Side-chain replacements in a minibinder against a halobacterial DUF7344 protein

The site on this target, a DUF7344 domain-containing protein from Halobacteria, poses a mixed chemical problem. Its helices and loops present aromatic and aliphatic side chains among acidic residues and arginines, so a binder has to cover nonpolar surface while accommodating charges that are costly to remove from water.

The target sequence is: MTGRLDTGDVNQLFDLLRNPRRRYVLYYLTNHADPVEFDTLASELAAWEANDTGMTATDETVESIRTTLHHIHLPKLADTGVVTVDSESETVELCEIDGLDTFLTDTAEIEWNNQIAADD

The starting binder, 64 residues long, meets it with two helices: SEEAEAEEEFRAMAKAAKEAFERTVEEIKEEEDEEEAEAEILFLYRLLRAFRRFLRRYFRRRRQ

Structure prediction before any mutation:
């Protein structure tokens, strides 16, 4: 039976979700049914961070994020079984785990509501 | 019964999630100042509650 969570995956969950880049990747993937290229993720993440800080994304920043995604974040996400990484096509997609997309949508909503409460 | 097995699996996974949450909270308190830690811990606590809801749906759907 594929797509089953186990206690090992859960043990890593909160450490995985502490990192805002990993959260953004998961949110992006929940909104895209097809596999997403590493380059696309890097560009989107760079744009997101630039908008959040009021800075402009540079090619150097995009390349740095791509490297970090490739060597750190995507492997961690894949190890927990929430994404599948295809090194040949350099793409990533959300795993088909019953209810995962709903959980990530709830997570994004919680994060957005926290931002509203903080602005008060 | 199948309901009893699903409940047992839910409780085991929910316990694992709570333990993972508690370990992460300890790390945050060691790494960050008080204000940043409180905000992040609140976010993660809400996430834990959302995850428990997910687990209920997940194990309910696994019933036959």
């Amino acid at each position: 039976m594929t797509g089953r969570l186990d206690t090992g995956d859960v043990n890593q969950l909160f450490d995985l979700l502490r990192n805002p880049r990993r959260r953004y990747v998961l949110y992006y993937l929940t909104n895209h049914a097809d596999p997403v290229e590493f380059d696309t993720l890097a560009s989107e993440l760079a744009a997101w961070e630039a908008n959040d800080t009021g800075m402009t994304a540079t090619d150097e920043t995009v390349e740095s994020i791509r490297t970090t995604l490739h060597h750190i974040h995507l492997p961690k996400l894949a190890d927990t079984g929430v994404v599948t990484v295809d090194s040949e096509s350099e793409t990533v997609e959300l795993c088909e785990i019953d209810g995962l997309d709903t959980f990530l949508t709830d997570t994004a909503e919680i994060e957005w509501n926290n931002q509203i409460a903080a602005d008060d | 019964s199948e309901e009893a097995e699903a409940e047992e699996e839910f409780r085991a996974m929910a316990k694992a999630a709570k333990e993972a949450f508690e370990r992460t909270v300890e790390e945050i308190k060691e790494e960050e100042d008080e204000e940043e830690a409180e905000a992040e811990i609140l976010f993660l606590y809400r996430l834990l509650r959302a995850f428990r809801r997910f687990l209920r749906r997940y194990f309910r759907r696994r019933r036959q």

All structures and outcomes here are computed, with each verdict coming from a predicted complex rather than an assay. Each mutant is compared with the parent, the best design up to that point, and replacements always refer to the binder.

Met13Leu changes a residue in the first helix that lies against target Leu5, Asp6 and Val10. The replacement is predicted to be neutral, and the parent stays. Leucine keeps the contact with Asp6 and trades the others for target Thr7, which suggests that the exact packing of the methionine matters little.

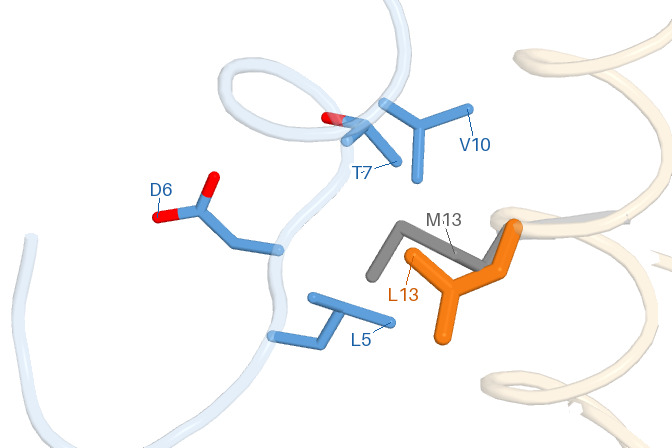
Met13Leu beside target Leu5, Asp6, Thr7 and Val10, with the old side chain in gray, the new one in orange and target residues in blue. Here and below, any dashes link polar atoms that lie close in one sampled model; the discussion ignores those that don't recur across predictions.

Arg62Tyr, near the end of the second helix, replaces an arginine that sits close to the like charge of target Arg4. Predicted affinity is essentially unchanged, so arginine remains. Tyrosine finds no lasting partner, and binder Arg46 loses its hydrogen bond to target Asn114. Any repulsion between the arginines appears to cost little.

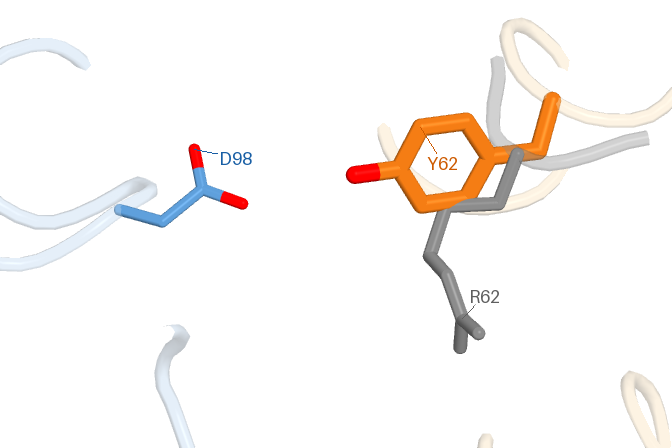
Arg62Tyr near target Asp98, with the old binder superimposed on the new pose.

Thr24Ser/Phe54Trp alters both helices. The threonine rests on target Phe14 and Arg18, and the phenylalanine on target Leu5, Gly99 and Phe103. This mutant ranks lower and is dropped. Tryptophan keeps the old ring's partners and adds a hydrogen bond to the Gly99 backbone, while serine only grazes Arg18. Target Phe14 exchanges binder Phe21 and Leu48 for Ala17 and Phe51, and binder Glu32 loses its salt bridge to Arg18. The rearrangement may outweigh the new bond, but neither replacement can be blamed alone.

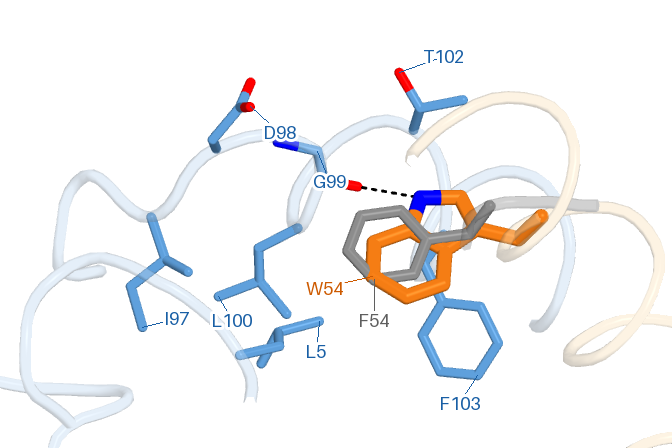
Phe54Trp among target Leu5, Ile97, Gly99, Leu100 and Phe103.

Ala17Arg puts a long, charged side chain in the first helix, where alanine lightly brushes target Val10 and Phe14. The modelled interface deteriorates sharply, and no reliable binding arrangement emerges. There is probably too little room for arginine here, and the nonpolar neighbours offer nothing to offset its charge.

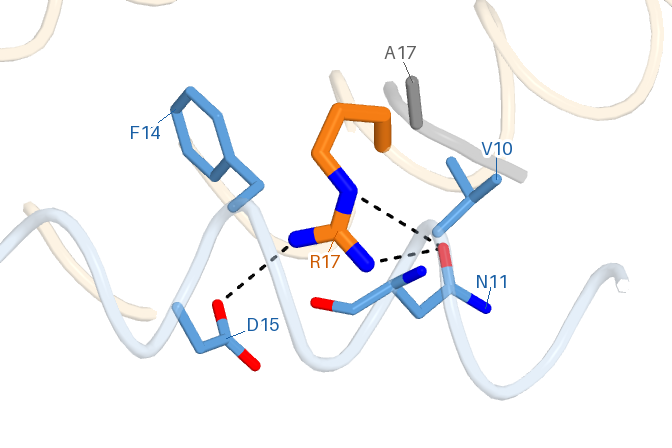
Ala17Arg with target Val10, Asn11, Phe14 and Asp15.

Leu44Glu/Phe51Leu changes two residues of the second helix, a leucine that contacts target Phe14 and a phenylalanine that contacts target Val10, Leu13 and Phe103. Predicted affinity decreases greatly, and the binder can no longer be placed with confidence. A carboxylate beside Phe14 could be costly, as could the space left by the missing ring, but the pair does not separate these effects.

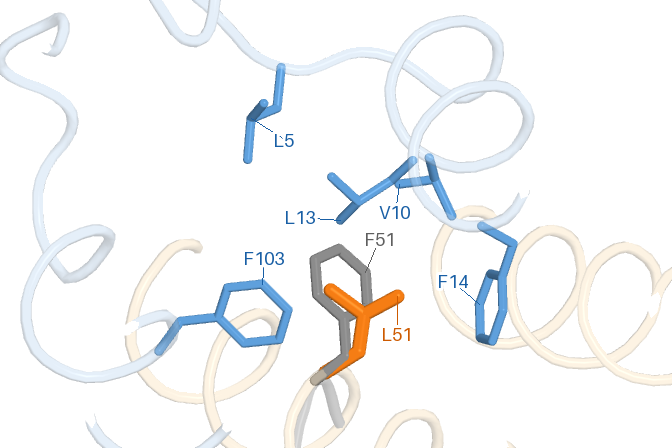
Phe51Leu among target Leu5, Val10, Leu13, Phe14 and Phe103.

Leu47Asp/Phe54Tyr also lies in the second helix. The leucine meets target Leu17 and Thr107, while the phenylalanine meets target Leu5, Gly99 and Phe103. The pair is predicted to be strongly deleterious and leaves the geometry of the complex uncertain. Burying an aspartate in a largely nonpolar spot is the likelier cause, although the tyrosine hydroxyl may contribute.

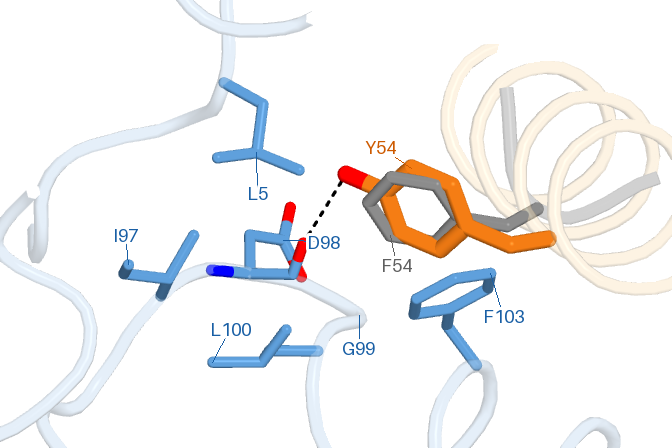
Phe54Tyr with target Leu5, Ile97, Asp98, Gly99, Leu100 and Phe103.

Thr24Arg replaces the threonine that lies against target Phe14 and Arg18. The mutant ranks far lower, with no dependable model of its contacts. A bulky cation plausibly crowds this spot and repels Arg18, and the starting design remains the parent.

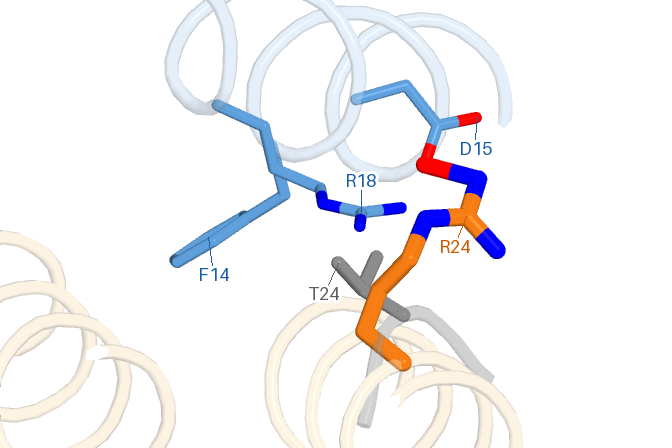
Thr24Arg beside target Phe14, Asp15 and Arg18.

Thr24Ala trims the same threonine, next to target Phe14 and Arg18, to a methyl group. Predicted affinity increases, and this mutant becomes the parent. Alanine touches only Arg18, but binder Ala17 and Phe51 now settle against Phe14. Along the first helix, Ala16 shifts from target Val10 to Asn11, while binder Met13 and Ala20 lose target Asp6 and Asn11, respectively. Alanine favors a helix more than threonine does, and its small size may let the binder seat better around Phe14.

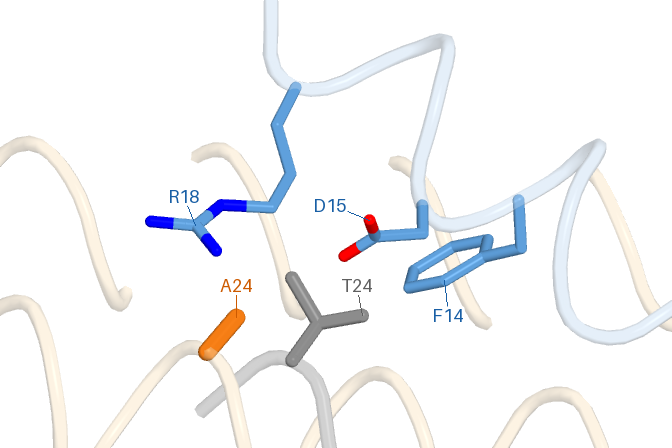
Thr24Ala beside target Phe14, Asp15 and Arg18.

Leu47Trp enlarges a side chain that, in the new parent, is surrounded by target Phe14, Leu17, Phe103 and Thr107. The modelled interface deteriorates severely, and the binder's position becomes uncertain. The indole is probably too large for the space that leucine fills.

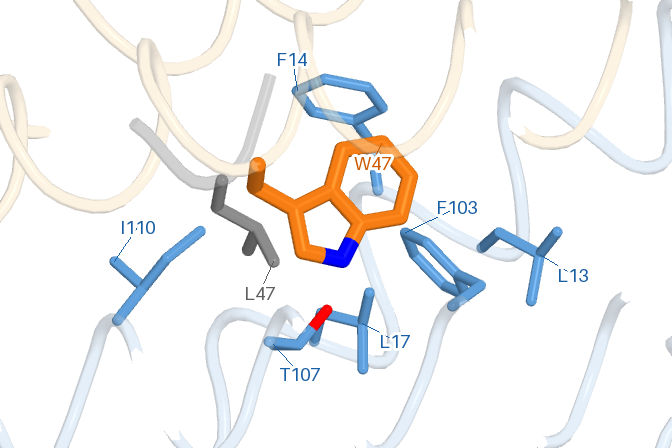
Leu47Trp among target Leu13, Phe14, Leu17, Phe103, Thr107 and Ile110.

Leu44Asn introduces an amide where the parent's leucine makes only glancing contact with target Phe14 and Arg18. Predicted affinity decreases steeply. Asparagine keeps the same light contacts, and binder Arg53 even gains a salt bridge to target Asp106, so the contacts do not explain the result. Leucine may support the binder's own helical structure or keep water from the interface.

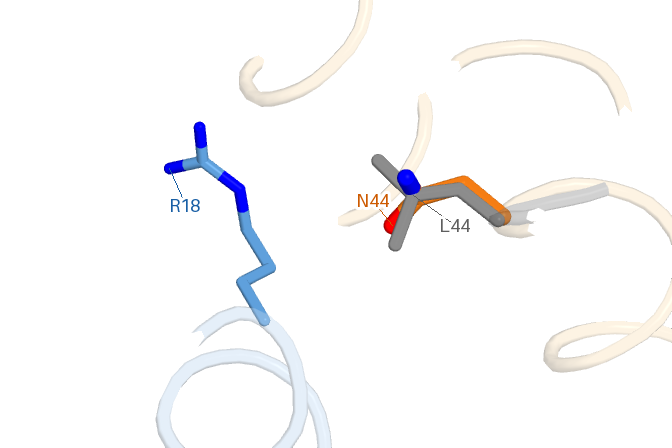
Leu44Asn near target Arg18.

Phe43Asp replaces a second-helix ring that lies across target Arg23, Ile110, Glu111 and Asn114. This is predicted to be highly deleterious, and no trustworthy complex results. Although aspartate could in principle pair with target Arg23, it gives up a broad packing surface and brings negative charge near Glu111, both likely penalties.

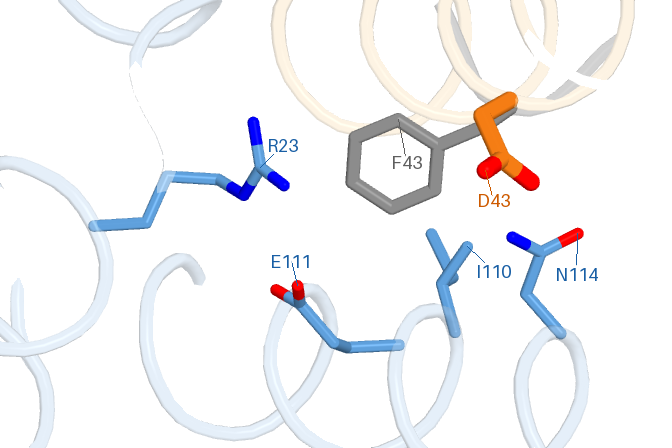
Phe43Asp with target Arg23, Ile110, Glu111 and Asn114, the mutant superimposed on the parent's pose.

Leu47Phe places an aromatic ring at the leucine's site among target Phe14, Leu17, Phe103 and Thr107. The mutant ranks much lower. Phenylalanine reaches the same partners, but contacts shift elsewhere: binder Ala16, Phe43 and Tyr58 lose target Asn11, Asn114 and Leu5, respectively, while binder Met13 gains packing and Arg61 forms a salt bridge to target Asp98. These exchanges do not clearly account for so large a drop, though they suggest that the ring disturbs how the helices sit.

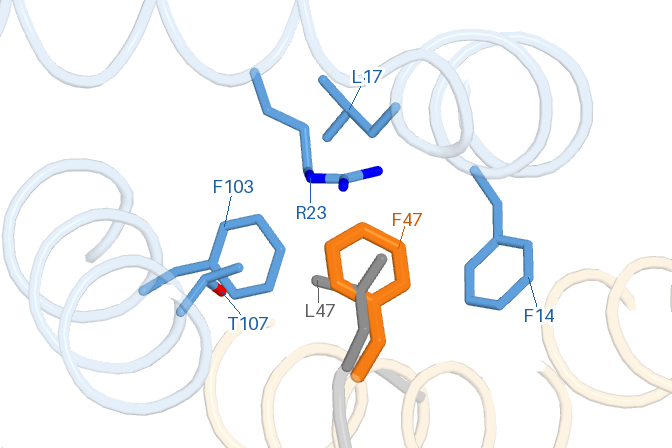
Leu47Phe among target Phe14, Leu17, Arg23, Phe103 and Thr107.

Ala20Gln lengthens a first-helix residue that rests against target Phe14 and Asp15. The modelled interface improves, and the replacement joins Thr24Ala in the parent. Glutamine retains that packing and forms hydrogen bonds to the target backbone at Asn11 and Asp15, while binder Arg53 gains a salt bridge to target Asp106. The side chain seems to suit this boundary between polar and nonpolar surface, with methylenes for packing and a neutral amide for backbone groups.

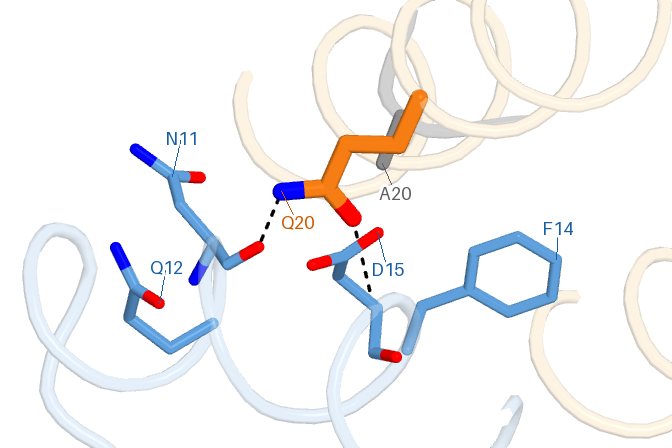
Ala20Gln with target Asn11, Gln12, Phe14 and Asp15.

Arg62His exchanges the arginine near target Arg4 for a shorter, mostly uncharged side chain. The mutant ranks about level with the parent and is not carried forward. Histidine makes a hydrogen bond to target Asp98, but at the end of the helix such a bond probably gains little over bonding to water.

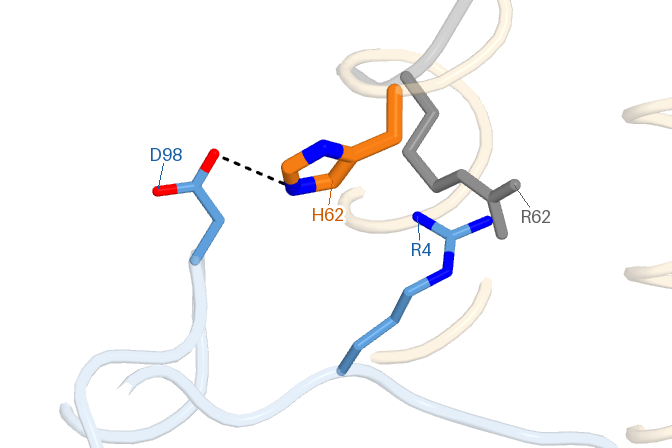
Arg62His near target Arg4 and Asp98.

Met13Ala/Phe51Met shortens a methionine that now contacts target Thr7 and Val10, and replaces a ring lying against target Leu13, Phe14 and Phe103. The combination is predicted to be beneficial, and both replacements enter the parent. Alanine only skims target Val10 and Asn11, while the new methionine keeps the ring's partners and also reaches target Leu17. Binder Gln20 adds a hydrogen bond to the Phe14 backbone, binder Leu44 closes onto Phe14, and binder Arg23 pairs with target Asp15. A flexible methionine may fit the nonpolar surface better, or the smaller residue at 13 may let the first helix settle. Neither replacement is tested alone.

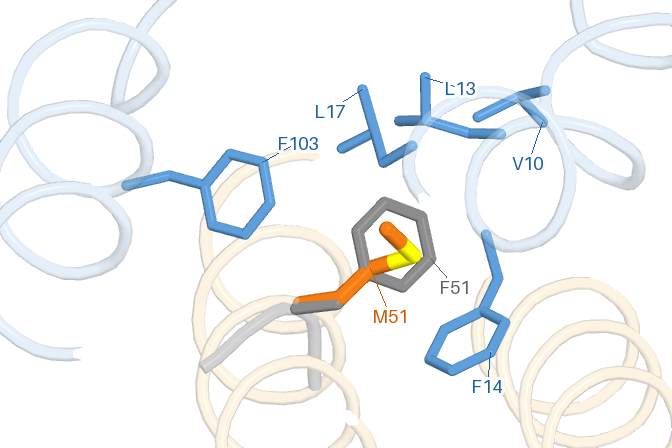
Phe51Met among target Val10, Leu13, Phe14, Leu17 and Phe103.

Glu27Asp removes a methylene from a first-helix residue that forms a salt bridge with target Arg18. Predicted affinity holds steady, and glutamate stays. Aspartate preserves the bridge, and binder Arg46 gains a hydrogen bond to target Asn114. The flexible target arginine can apparently meet an acid of either length.

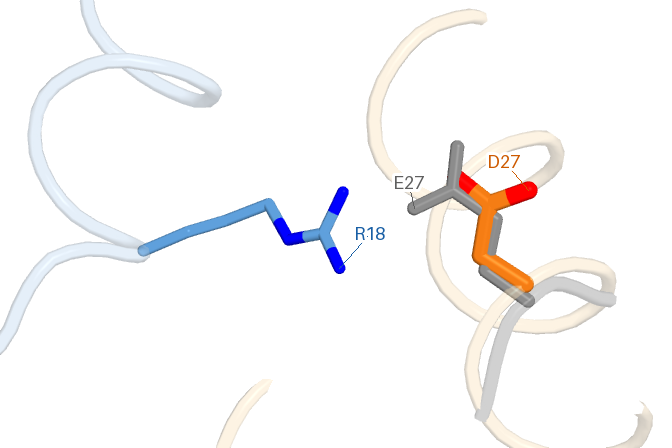
Glu27Asp beside target Arg18.

Phe43Gln substitutes a neutral polar side chain for the ring that covers target Arg23, Ile110 and Glu111. The modelled interface deteriorates. Glutamine touches Glu111 and hydrogen-bonds to it, but loses the ring's other partners. Binder Leu47 also loses target Thr107, although binder Gln20, Leu44 and Phe54 pick up contacts. Taken with the aspartate mutant, this suggests that the ring's broad surface is worth more here than a polar interaction.

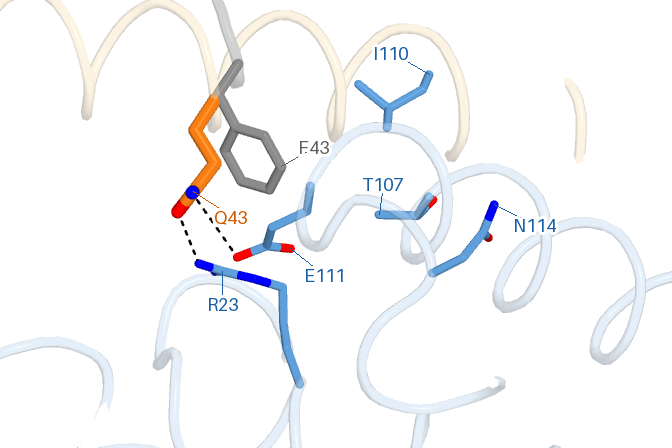
Phe43Gln with target Arg23, Thr107, Ile110, Glu111 and Asn114.

Ala17Phe/Leu47Ile enlarges an alanine that just reaches target Phe14 and moves the branch point of the leucine held among target Phe14, Leu17, Phe103 and Thr107. Predicted affinity decreases sharply, with no well-defined complex, and the parent is retained. Phenylalanine may collide with the target, and the beta branch of isoleucine may fit poorly, so either or both could be responsible.

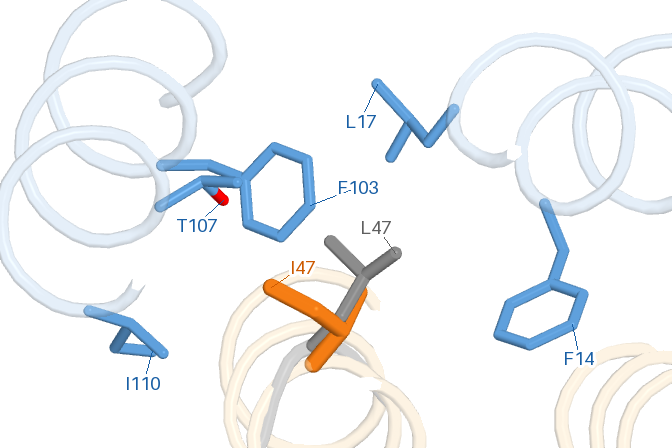
Leu47Ile among target Phe14, Leu17, Phe103, Thr107 and Ile110.

The best design overall is Met13Ala/Ala20Gln/Thr24Ala/Phe51Met, which ranks far higher than the starting binder and has a confidently predicted interface.

Its sequence is: SEEAEAEEEFRAAAKAAKEQFERAVEEIKEEEDEEEAEAEILFLYRLLRAMRRFLRRYFRRRRQ

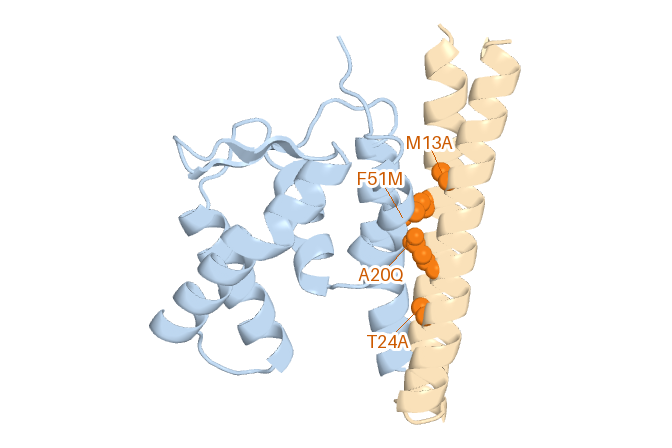
The whole final complex, with the target in pale blue, the binder in pale orange and side chains that differ from the start as orange spheres.

Against this target, the predictions favor a closely fitted nonpolar core over target Leu13, Phe14, Leu17 and Phe103. Binder Leu47 and Met51 fill its centre, and binder Phe21, Leu44 and Leu48 gather around Phe14. Leucine is preferred to aromatic rings at 47 and to asparagine at 44. On one flank, binder Phe43 covers target Arg23, Ile110 and Glu111 and outranks both polar alternatives. On the other, binder Phe54 and Tyr58 lie against the target loops that hold Leu5 and Ile97.

Along the binder's first helix, the predictions favor small residues at 17 and 24 and a glutamine at 20 that reaches the target backbone. Alanine at 13 and methionine at 51 are supported only as a pair. Complementary charges line the rim, where binder Arg23 meets target Asp15, either acid at binder position 27 meets target Arg18, and binder Arg57 and Arg61 meet target Asp98, while binder position 62 tolerates both replacements tried. The changes to avoid, by these predictions, are bulky side chains at 17 and 24, larger rings at 47, and polar or charged side chains in place of the hydrophobic ones at 43, 44 and probably 47.